The target was Cupin, or possibly one domain of it, with this sequence: MAKLSKDDETARVERMTGYEGRYREADGYTIAFEKFEEGGDFTPFYQGLPDDLCQSHHWGYVVRGRLIMHTPAGDEIVEAGEAYYTAPGHTDELDPGTELVEFSPTDELARTLAVVAQNLASDAS

The starting design was a 71-residue minibinder: NPPAFRFEVEEGNLRVVVEAYPVDGTRGRRYDVVVTVDRDGEERVVKRVEFRRRNLLFLAYLGAYILRLYR

Backbone model:
């Protein structure tokens, strides 16, 4: 059994301006609690990945605020109180102050990191 | 000078910070990126690279990647 809270002292914490995320890995999945204080369209975040899109499967629940998933079939809106699933090939946009929990296969996230590392090595110097 | 971008990841006794500073005369197309690892309060720079024409949010992945290497 594994669990995660938004204030867990042992969790991995990622921070940048207007964002905080806490992460725990369990049984091949990564649990993420995320707060998007500034929000915005994160589509540029995916530039450099295959097709410039997130290639991970996500299952989640919007605790507060609003998530807009940009997909090849169009935009999908997830309001607070809704659970969601999204297939690979998406980007995302969030209203300011949105909080969510999201579950993703850890190996899919790890492949994304490896692609980024390769791209940064070819762009270095 | 403050960086144009700062990303921090920490887990246990490790913290990784990625900062990007604009290179003068490049109109925001190039950045000096400094990656710092702090273990138990002992901080050191582990990587310095020039980063070109990518969205700076991409550097968050670099920070996460470095953390995985050091844990």
């Amino acid at each position: 059994m594994a669990k995660l809270s938004k204030d867990d002292e042992t969790a991995r914490v990622e921070r940048m301006t207007g964002y905080e995320g806490r992460y725990r890995e369990a049984d091949g999945y990564t649990i993420a609690f995320e707060k998007f204080e500034e929000g915005g369209d994160f589509t540029p975040f995916y530039q450099g990945l295959p097709d410039d899109l997130c290639q991970s499967h996500h299952w989640g629940y919007v605790v507060r605020g609003r998530l807009i998933m940009h997909t090849p079939a169009g935009d999908e809106i997830v309001e607070a109180g809704e659970a969601y699933y999204t297939a690979p090939g998406h980007t995302d946009e969030l209203d300011p102050g949105t909080e969510l929990v999201e579950f993703s296969p850890t190996d899919e996230l790890a492949r994304t990191l490896a692609v980024v590392a390769q791209n940064l090595a070819s762009d270095a110097s | 000078n403050p960086p144009a971008f700062r990303f921090e990841v920490e887990e246990g006794n490790l913290r990784v910070v990625v900062e990007a500073y604009p290179v003068d005369g490049t109109r925001g197309r190039r950045y000096d990126v400094v990656v710092t690892v702090d273990r138990d309060g002992e901080e050191r720079v582990v990587k310095r690279v020039e980063f070109r024409r990518r969205n700076l949010l991409f550097l968050a992945y670099l920070g996460a990647y470095i953390l995985r290497l050091y844990r």

Every structure and outcome here was predicted by computation, and none was measured in an experiment.

The first variant put glutamine in place of Phe58, in the binder's helix, and it scored above the starting design. Phenylalanine had rested against the target's Gln47, Gly48, Val116 and Leu120. Glutamine kept the Val116 contact, lay against Phe45 and made hydrogen bonds to the backbone of Phe45 and Gln47. This stretch of target backbone apparently suited an amide, which could pair with it as a phenyl ring could not. The variant became the reference, the design to build on and compare against.

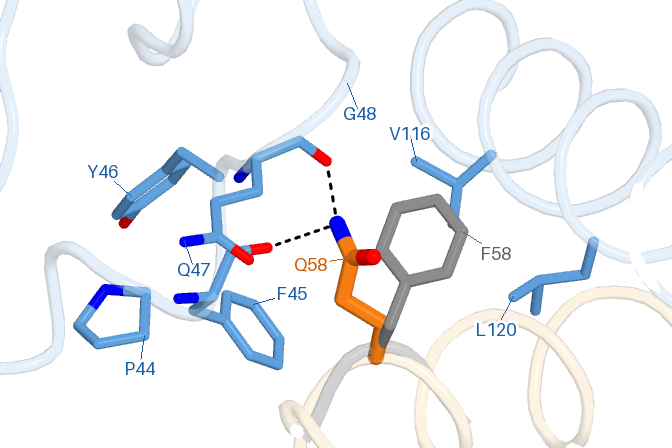
Glutamine (orange) in place of the binder's Phe58 (gray), with target residues including Phe45, Gln47, Val116 and Leu120 in blue. Each close-up shows one of several predicted models, with close polar atoms joined by dashes; the discussion ignores those that don't recur across predictions.

Threonine in place of Arg68, late in the binder's helix, made no appreciable difference. Arginine had formed a salt bridge with the target's Glu25, whereas threonine only grazed Leu113. That bridge seemed dispensable, perhaps because the binder's Arg71 also paired with the same glutamate. The reference kept arginine.

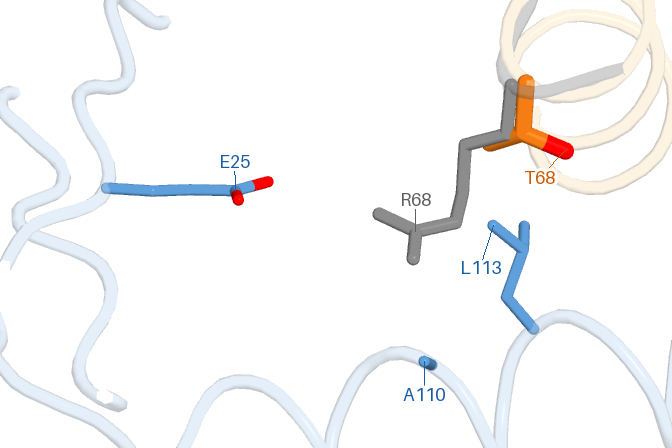
Threonine in place of Arg68, with the target's Glu25, Ala110 and Leu113.

With threonine in place of Tyr65, also in the helix, the modelled interaction got much weaker. The tyrosine ring had covered Leu113, Ala114 and Ala117 on a target helix, and threonine made no lasting contact at all. The binder's Asn55 also lost touch with the target's Pro44, as did Gln58 with the target's Phe45. A short, branched side chain probably could not span the gap, and the replacement was dropped.

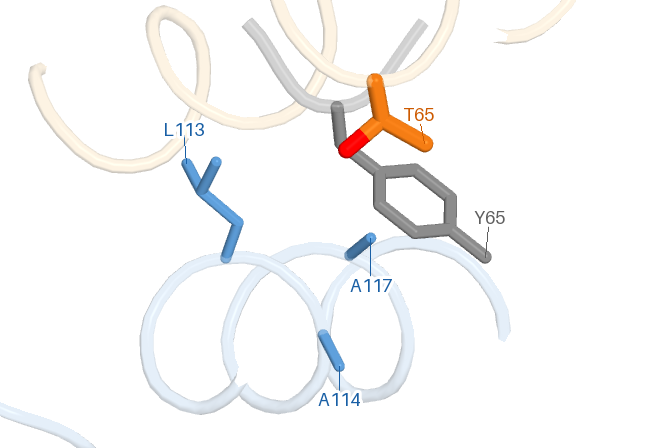
Threonine in place of Tyr65, with the target's Leu113, Ala114 and Ala117.

Aspartate in place of Glu8, together with methionine in place of Tyr65, scored far below the reference. Glu8, on the binder's first strand, had held the target's Arg15 through both backbone hydrogen bonding and a salt bridge. The variant could not be placed reliably on the target, so there were no new contacts to read. The shorter acid, the missing ring or both might have been responsible.

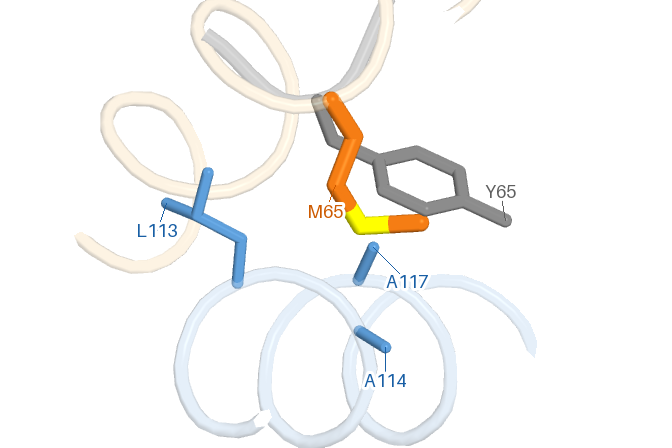
Methionine in place of Tyr65, overlaid on the reference pose beside the target's Leu113, Ala114 and Ala117.

Histidine in place of Phe7 and tryptophan in place of Tyr61 were jointly computed to be unfavorable. On the first strand, histidine kept the contacts with the target's Glu14 and Met16 and added a hydrogen bond to Glu14. In the helix, tryptophan kept the target's Phe45, Thr112, Leu113 and Val116, reached Tyr46 and bonded to the Phe45 backbone. The binder's Asn55 gained a hydrogen bond too, but its Gln58 lost hold of the target's Phe45 and Val116. The larger ring may have crowded that glutamine, though neither replacement was tested alone.

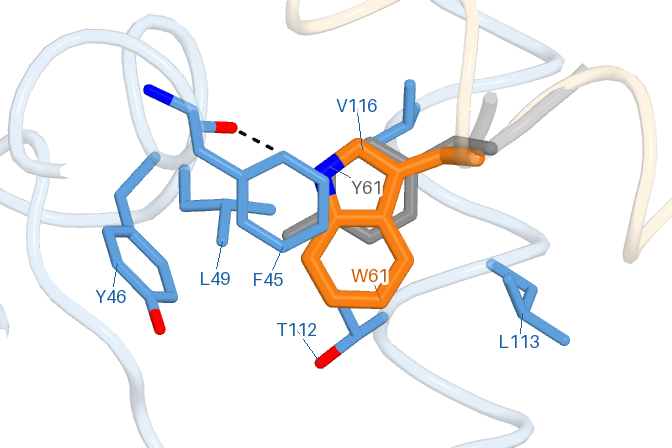
Tryptophan in place of Tyr61, with the target's Phe45, Tyr46, Thr112, Leu113 and Val116.

Histidine in place of Leu67, near the end of the binder's helix, made the modelled interaction stronger. Leucine had lain against the target's Arg12, and histidine only brushed it, so the contacts did not explain the gain. A more polar residue may simply have been more comfortable beside a charged one. This variant, carrying Gln58 and His67, became the reference.

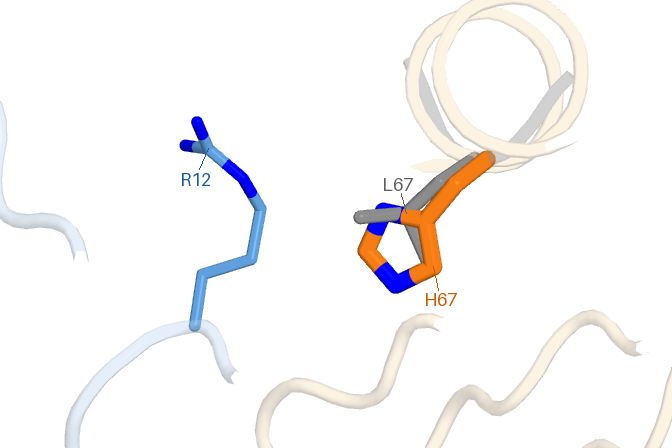
Histidine in place of Leu67, with the target's Arg12.

Glycine in place of Arg6, on the first strand, was expected to hurt a great deal. Arginine had made only glancing contact with the target's Arg15, Met16 and Thr17, yet the variant had no dependable binding position. Glycine's flexibility makes it a poor strand former, so it may have loosened the strand that paired with the target.

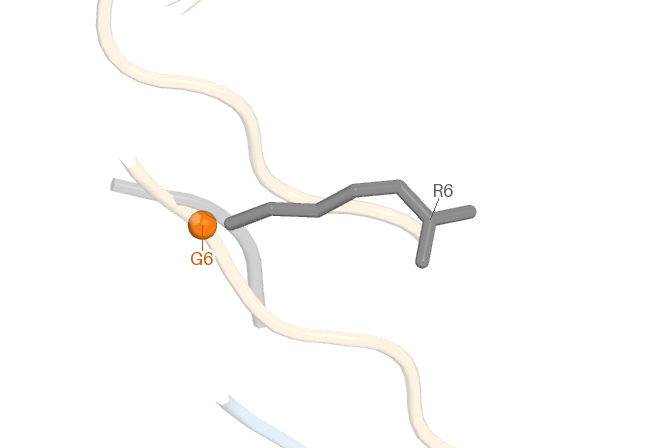
Glycine in place of Arg6, overlaid on the reference pose, with no target residue near enough to draw.

A variant with leucine in place of Glu11 and glutamate in place of Arg68 scored far below the reference. Glu11, on the first strand, had leaned on the target's Arg12, and Arg68 had paired with the target's Glu25. The new arrangement was too uncertain to interpret. Since threonine had been tolerated at binder position 68, losing the bridge was an unlikely explanation by itself. Repulsion between glutamates or the change at position 11 seemed more plausible.

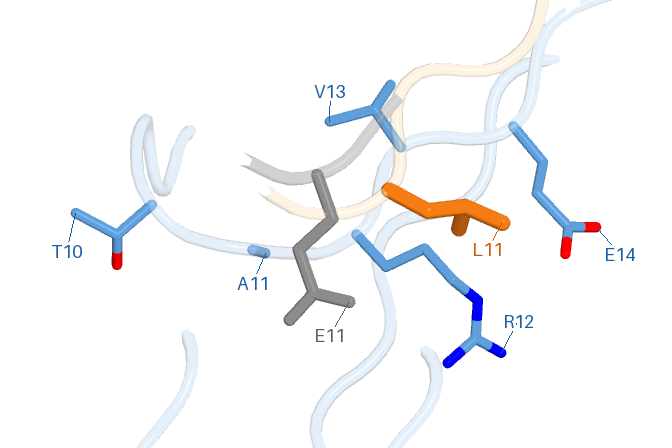
Leucine in place of Glu11, overlaid on the reference pose near the target's Ala11, Arg12 and Val13.

Phenylalanine in place of Tyr61 scored level with the reference. In that reference the tyrosine made a hydrogen bond to the backbone of the target's Phe45. Phenylalanine gave this up but still nestled among Phe45, Thr112, Leu113 and Val116, and elsewhere the binder's Arg54 gained a salt bridge to the target's Asp123. The ring seemed to matter more than its hydroxyl. Tyrosine stayed.

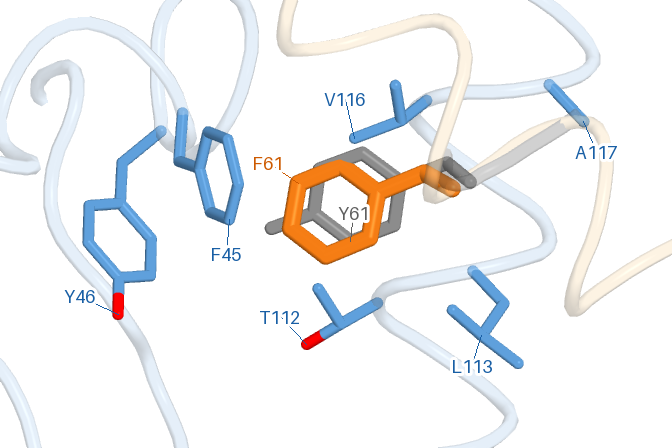
Phenylalanine in place of Tyr61, with the target's Phe45, Thr112, Leu113 and Val116.

Serine in place of Ala60, next door in the helix, left the modelled interaction essentially unchanged. Alanine had just reached the target's Phe45, and serine skimmed both Phe45 and Met16. Either small residue appeared to fit this lightly engaged position, and alanine was retained.

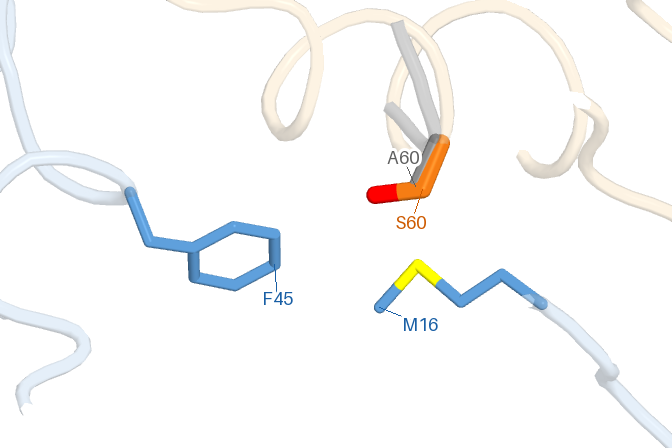
Serine in place of Ala60, with the target's Met16 and Phe45.

Glutamate in place of Val9, combined with tyrosine in place of Gln58, was computed to be strongly unfavorable. The valine, on the first strand, had sat against the target's Arg12 and Glu14, while the glutamine had bonded to the target backbone at Phe45 and Gln47. No trustworthy complex emerged. An acid beside the target's Glu14 could have been repelled, and tyrosine removed a useful amide, but the effects could not be separated.

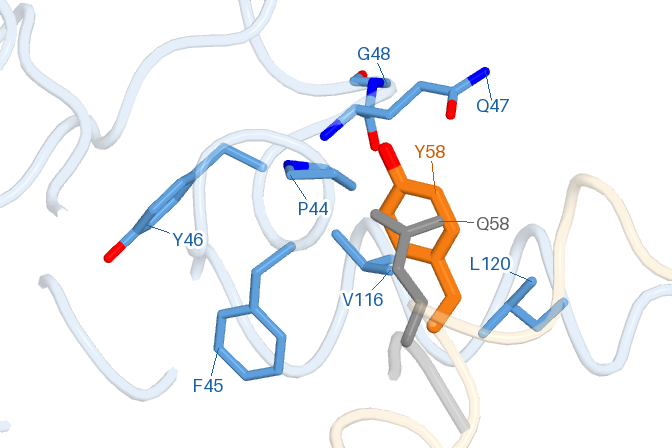
Tyrosine in place of Gln58, overlaid on the reference pose with the target's Phe45, Gln47, Val116 and Leu120.

With tyrosine in place of Lys47, on the binder's fourth strand, the prediction was about the same. Lysine had no consistent partner, and tyrosine only grazed the target's Ala121 and Ala124. The binder's Arg53 also came against the target's Leu120. These additions were probably too peripheral to count, and lysine remained.

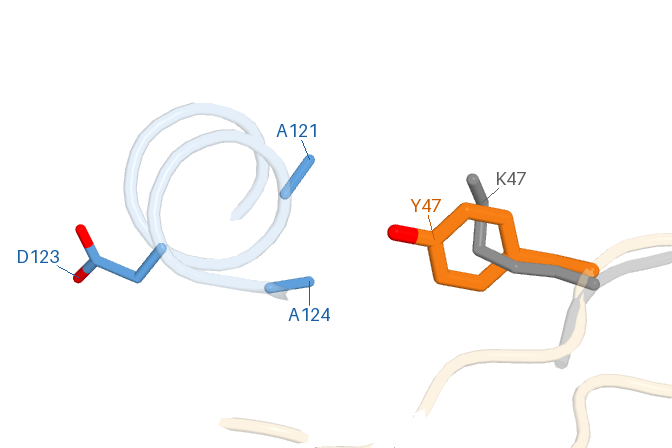
Tyrosine in place of the binder's Lys47, with the target's Ala121, Asp123 and Ala124.

Proline in place of Arg68 weakened the modelled interaction sharply. The arginine had paired with the target's Glu25, and with proline the binder found no convincing position. Given the harmless threonine replacement, the likely cause was the backbone: proline lacks the amide hydrogen that a helix needs and tends to bend or break it.

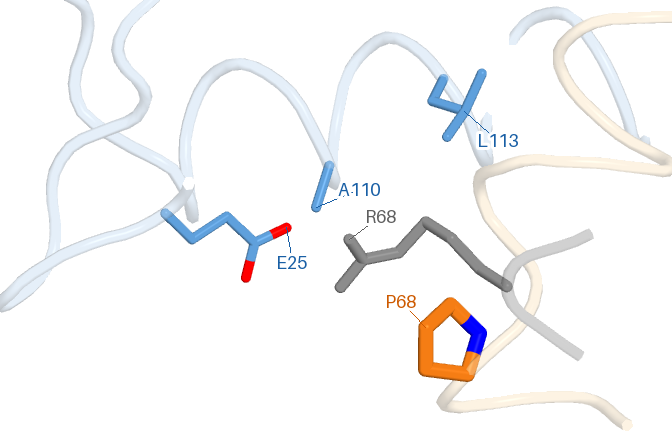
Proline in place of Arg68, overlaid on the reference pose with the target's Glu25, Ala110 and Leu113.

Tryptophan in place of Glu8 scored below the reference. The backbone hydrogen bond to the target's Arg15 survived, but the salt bridge gave way to a ring lying against the arginine. The binder's His67 also settled against the target's Arg12, without making up the difference. This suggested that the negative charge at binder position 8 contributed beyond the strand pairing.

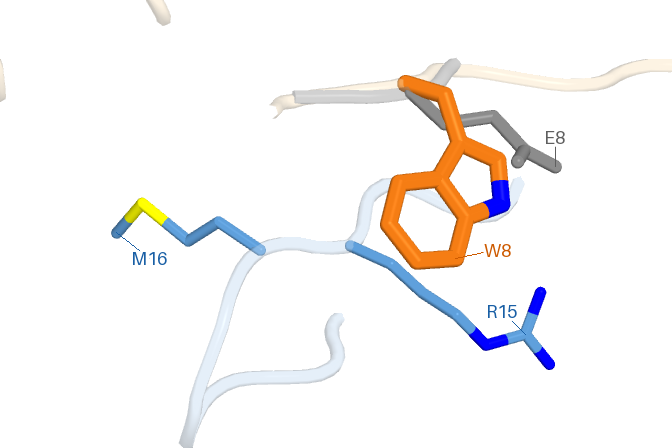
Tryptophan in place of Glu8, with the target's Arg15 and Met16.

Glutamine in place of Val9, along with valine in place of Tyr61, was expected to hurt severely. The original valine had met the target's Arg12 and Glu14, and the tyrosine had spanned the target's Phe45 and the helix around Leu113. The variant's placement was unreliable. A valine probably could not fill the ring's space, although the polar residue on the strand might also have been to blame.

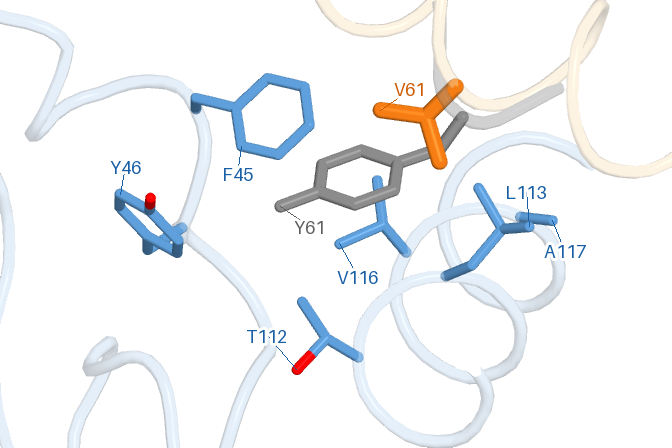
Valine in place of Tyr61, with the target's Phe45, Thr112, Leu113 and Val116.

Asparagine in place of Tyr65 made the modelled interaction weaker. It still touched the target's Ala117 but lost Leu113 and Ala114. The penalty was smaller than with threonine, which had held none of them, consistent with this position rewarding broad coverage of the target helix.

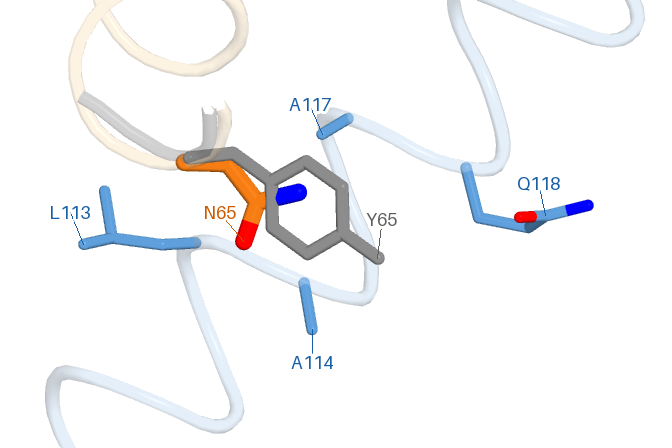
Asparagine in place of Tyr65, with the target's Leu113, Ala114, Ala117 and Gln118.

Isoleucine in place of Ala64, in the helix, was computed to be roughly neutral. It kept alanine's contact with the target's Leu113 and extended to Glu14. Meanwhile the binder's Glu10 gained a salt bridge to the target's Arg15, and Tyr65 slipped off the target's Ala114. Gains and losses may have cancelled, and the reference was unchanged.

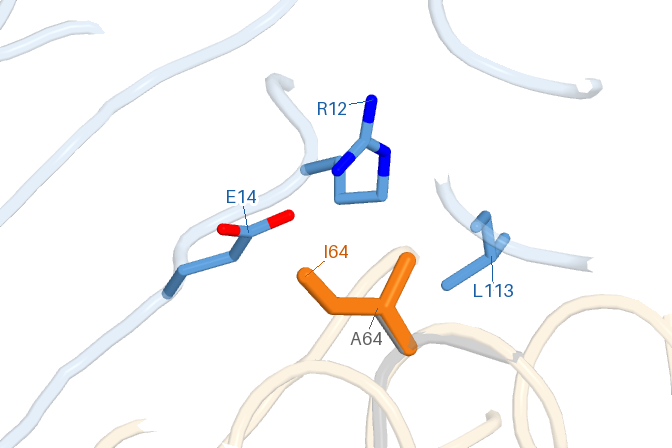
Isoleucine in place of Ala64, with the target's Arg12, Glu14 and Leu113.

Phenylalanine in place of both Tyr61 and His67 scored on a par with the reference. At binder position 61, the ring again kept its packing without the hydrogen bond. At position 67, it lay more fully against the target's Arg12 than histidine had. Closer contact there brought no evident benefit, and neither replacement was carried forward.

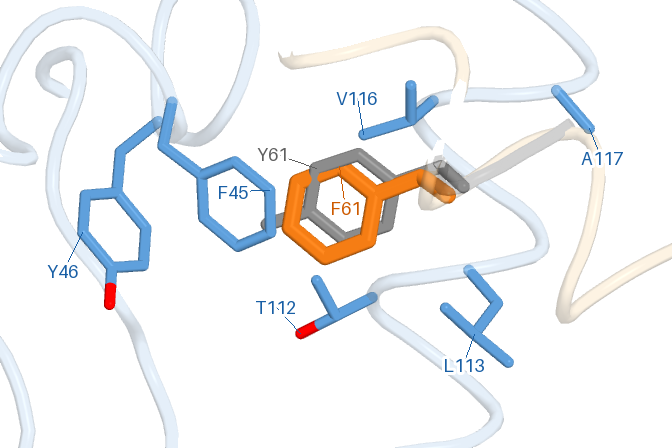
Phenylalanine in place of Tyr61 in the paired variant, with the target's Phe45, Thr112, Leu113 and Val116.

Leucine in place of Val49 and valine in place of Phe51, both on the fourth strand, together scored above the reference. Val49 had made no lasting contact, but leucine reached the target's Leu120, while the smaller residue at position 51 largely withdrew from it. The binder's Asn55 moved from the target's Pro44 to Leu120, Arg54 gained a backbone hydrogen bond to the target's Gln47, and Leu62 met the target's Ala117, though Leu57 lost the target's Met16. Repacking along the target helix was a plausible cause, with neither replacement creditable alone. Both were kept.

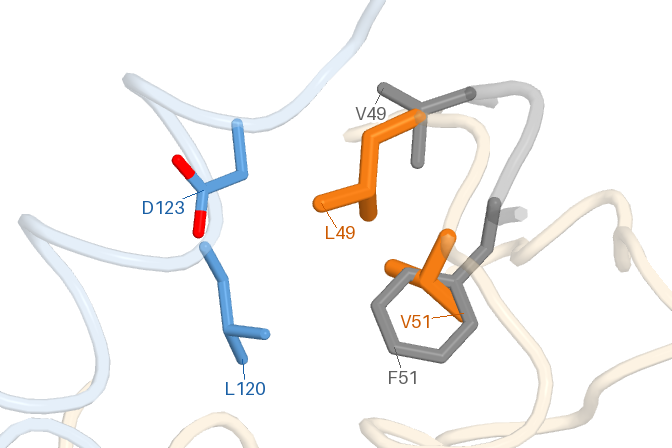
Leucine in place of Val49 and valine in place of Phe51, with the target's Leu120 and Asp123.

That variant was the best overall. Carrying Leu49, Val51, Gln58 and His67, it scored far above the starting design and had a confidently predicted interface. Its sequence was: NPPAFRFEVEEGNLRVVVEAYPVDGTRGRRYDVVVTVDRDGEERVVKRLEVRRRNLLQLAYLGAYIHRLYR

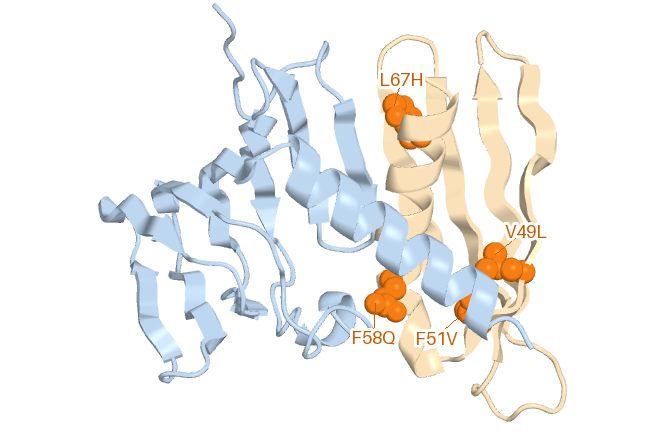
The final complex, with the target pale blue, the binder pale orange and the side chains that differ from the start as orange spheres.

The predictions favored a binder that engaged this target with both a strand and a helix. On the strand, the backbones of Glu8 and Glu10 paired with the target's Arg15 and Val13, while Phe5, Phe7 and Val9 supplied nonpolar cover for the target's Met16, Glu14 and Arg12. Glutamate was preferred at position 8, opposite the target's Arg15. On the binder's helix, the predictions favored an amide at 58 to bond with the target backbone, an aromatic ring at 61, with or without a hydroxyl, and tyrosine's broad ring at 65. Leucines at 49 and 62 met the target's Leu120, the former favored in combination with a smaller residue at 51. Histidine was preferred to leucine at 67, for reasons the contacts left open.

Binder positions 47, 60 and 64 tolerated the replacements tried, and 68 accepted threonine. The predictions argued against glycine in the pairing strand, proline in the helix, short polar residues at 65 and trading the charge at 8 for a bulky ring. Polar residues at 9, valine or tryptophan at 61 and an acid at 68 also appeared in unfavorable variants, but only alongside another replacement, so the case for avoiding them was less certain.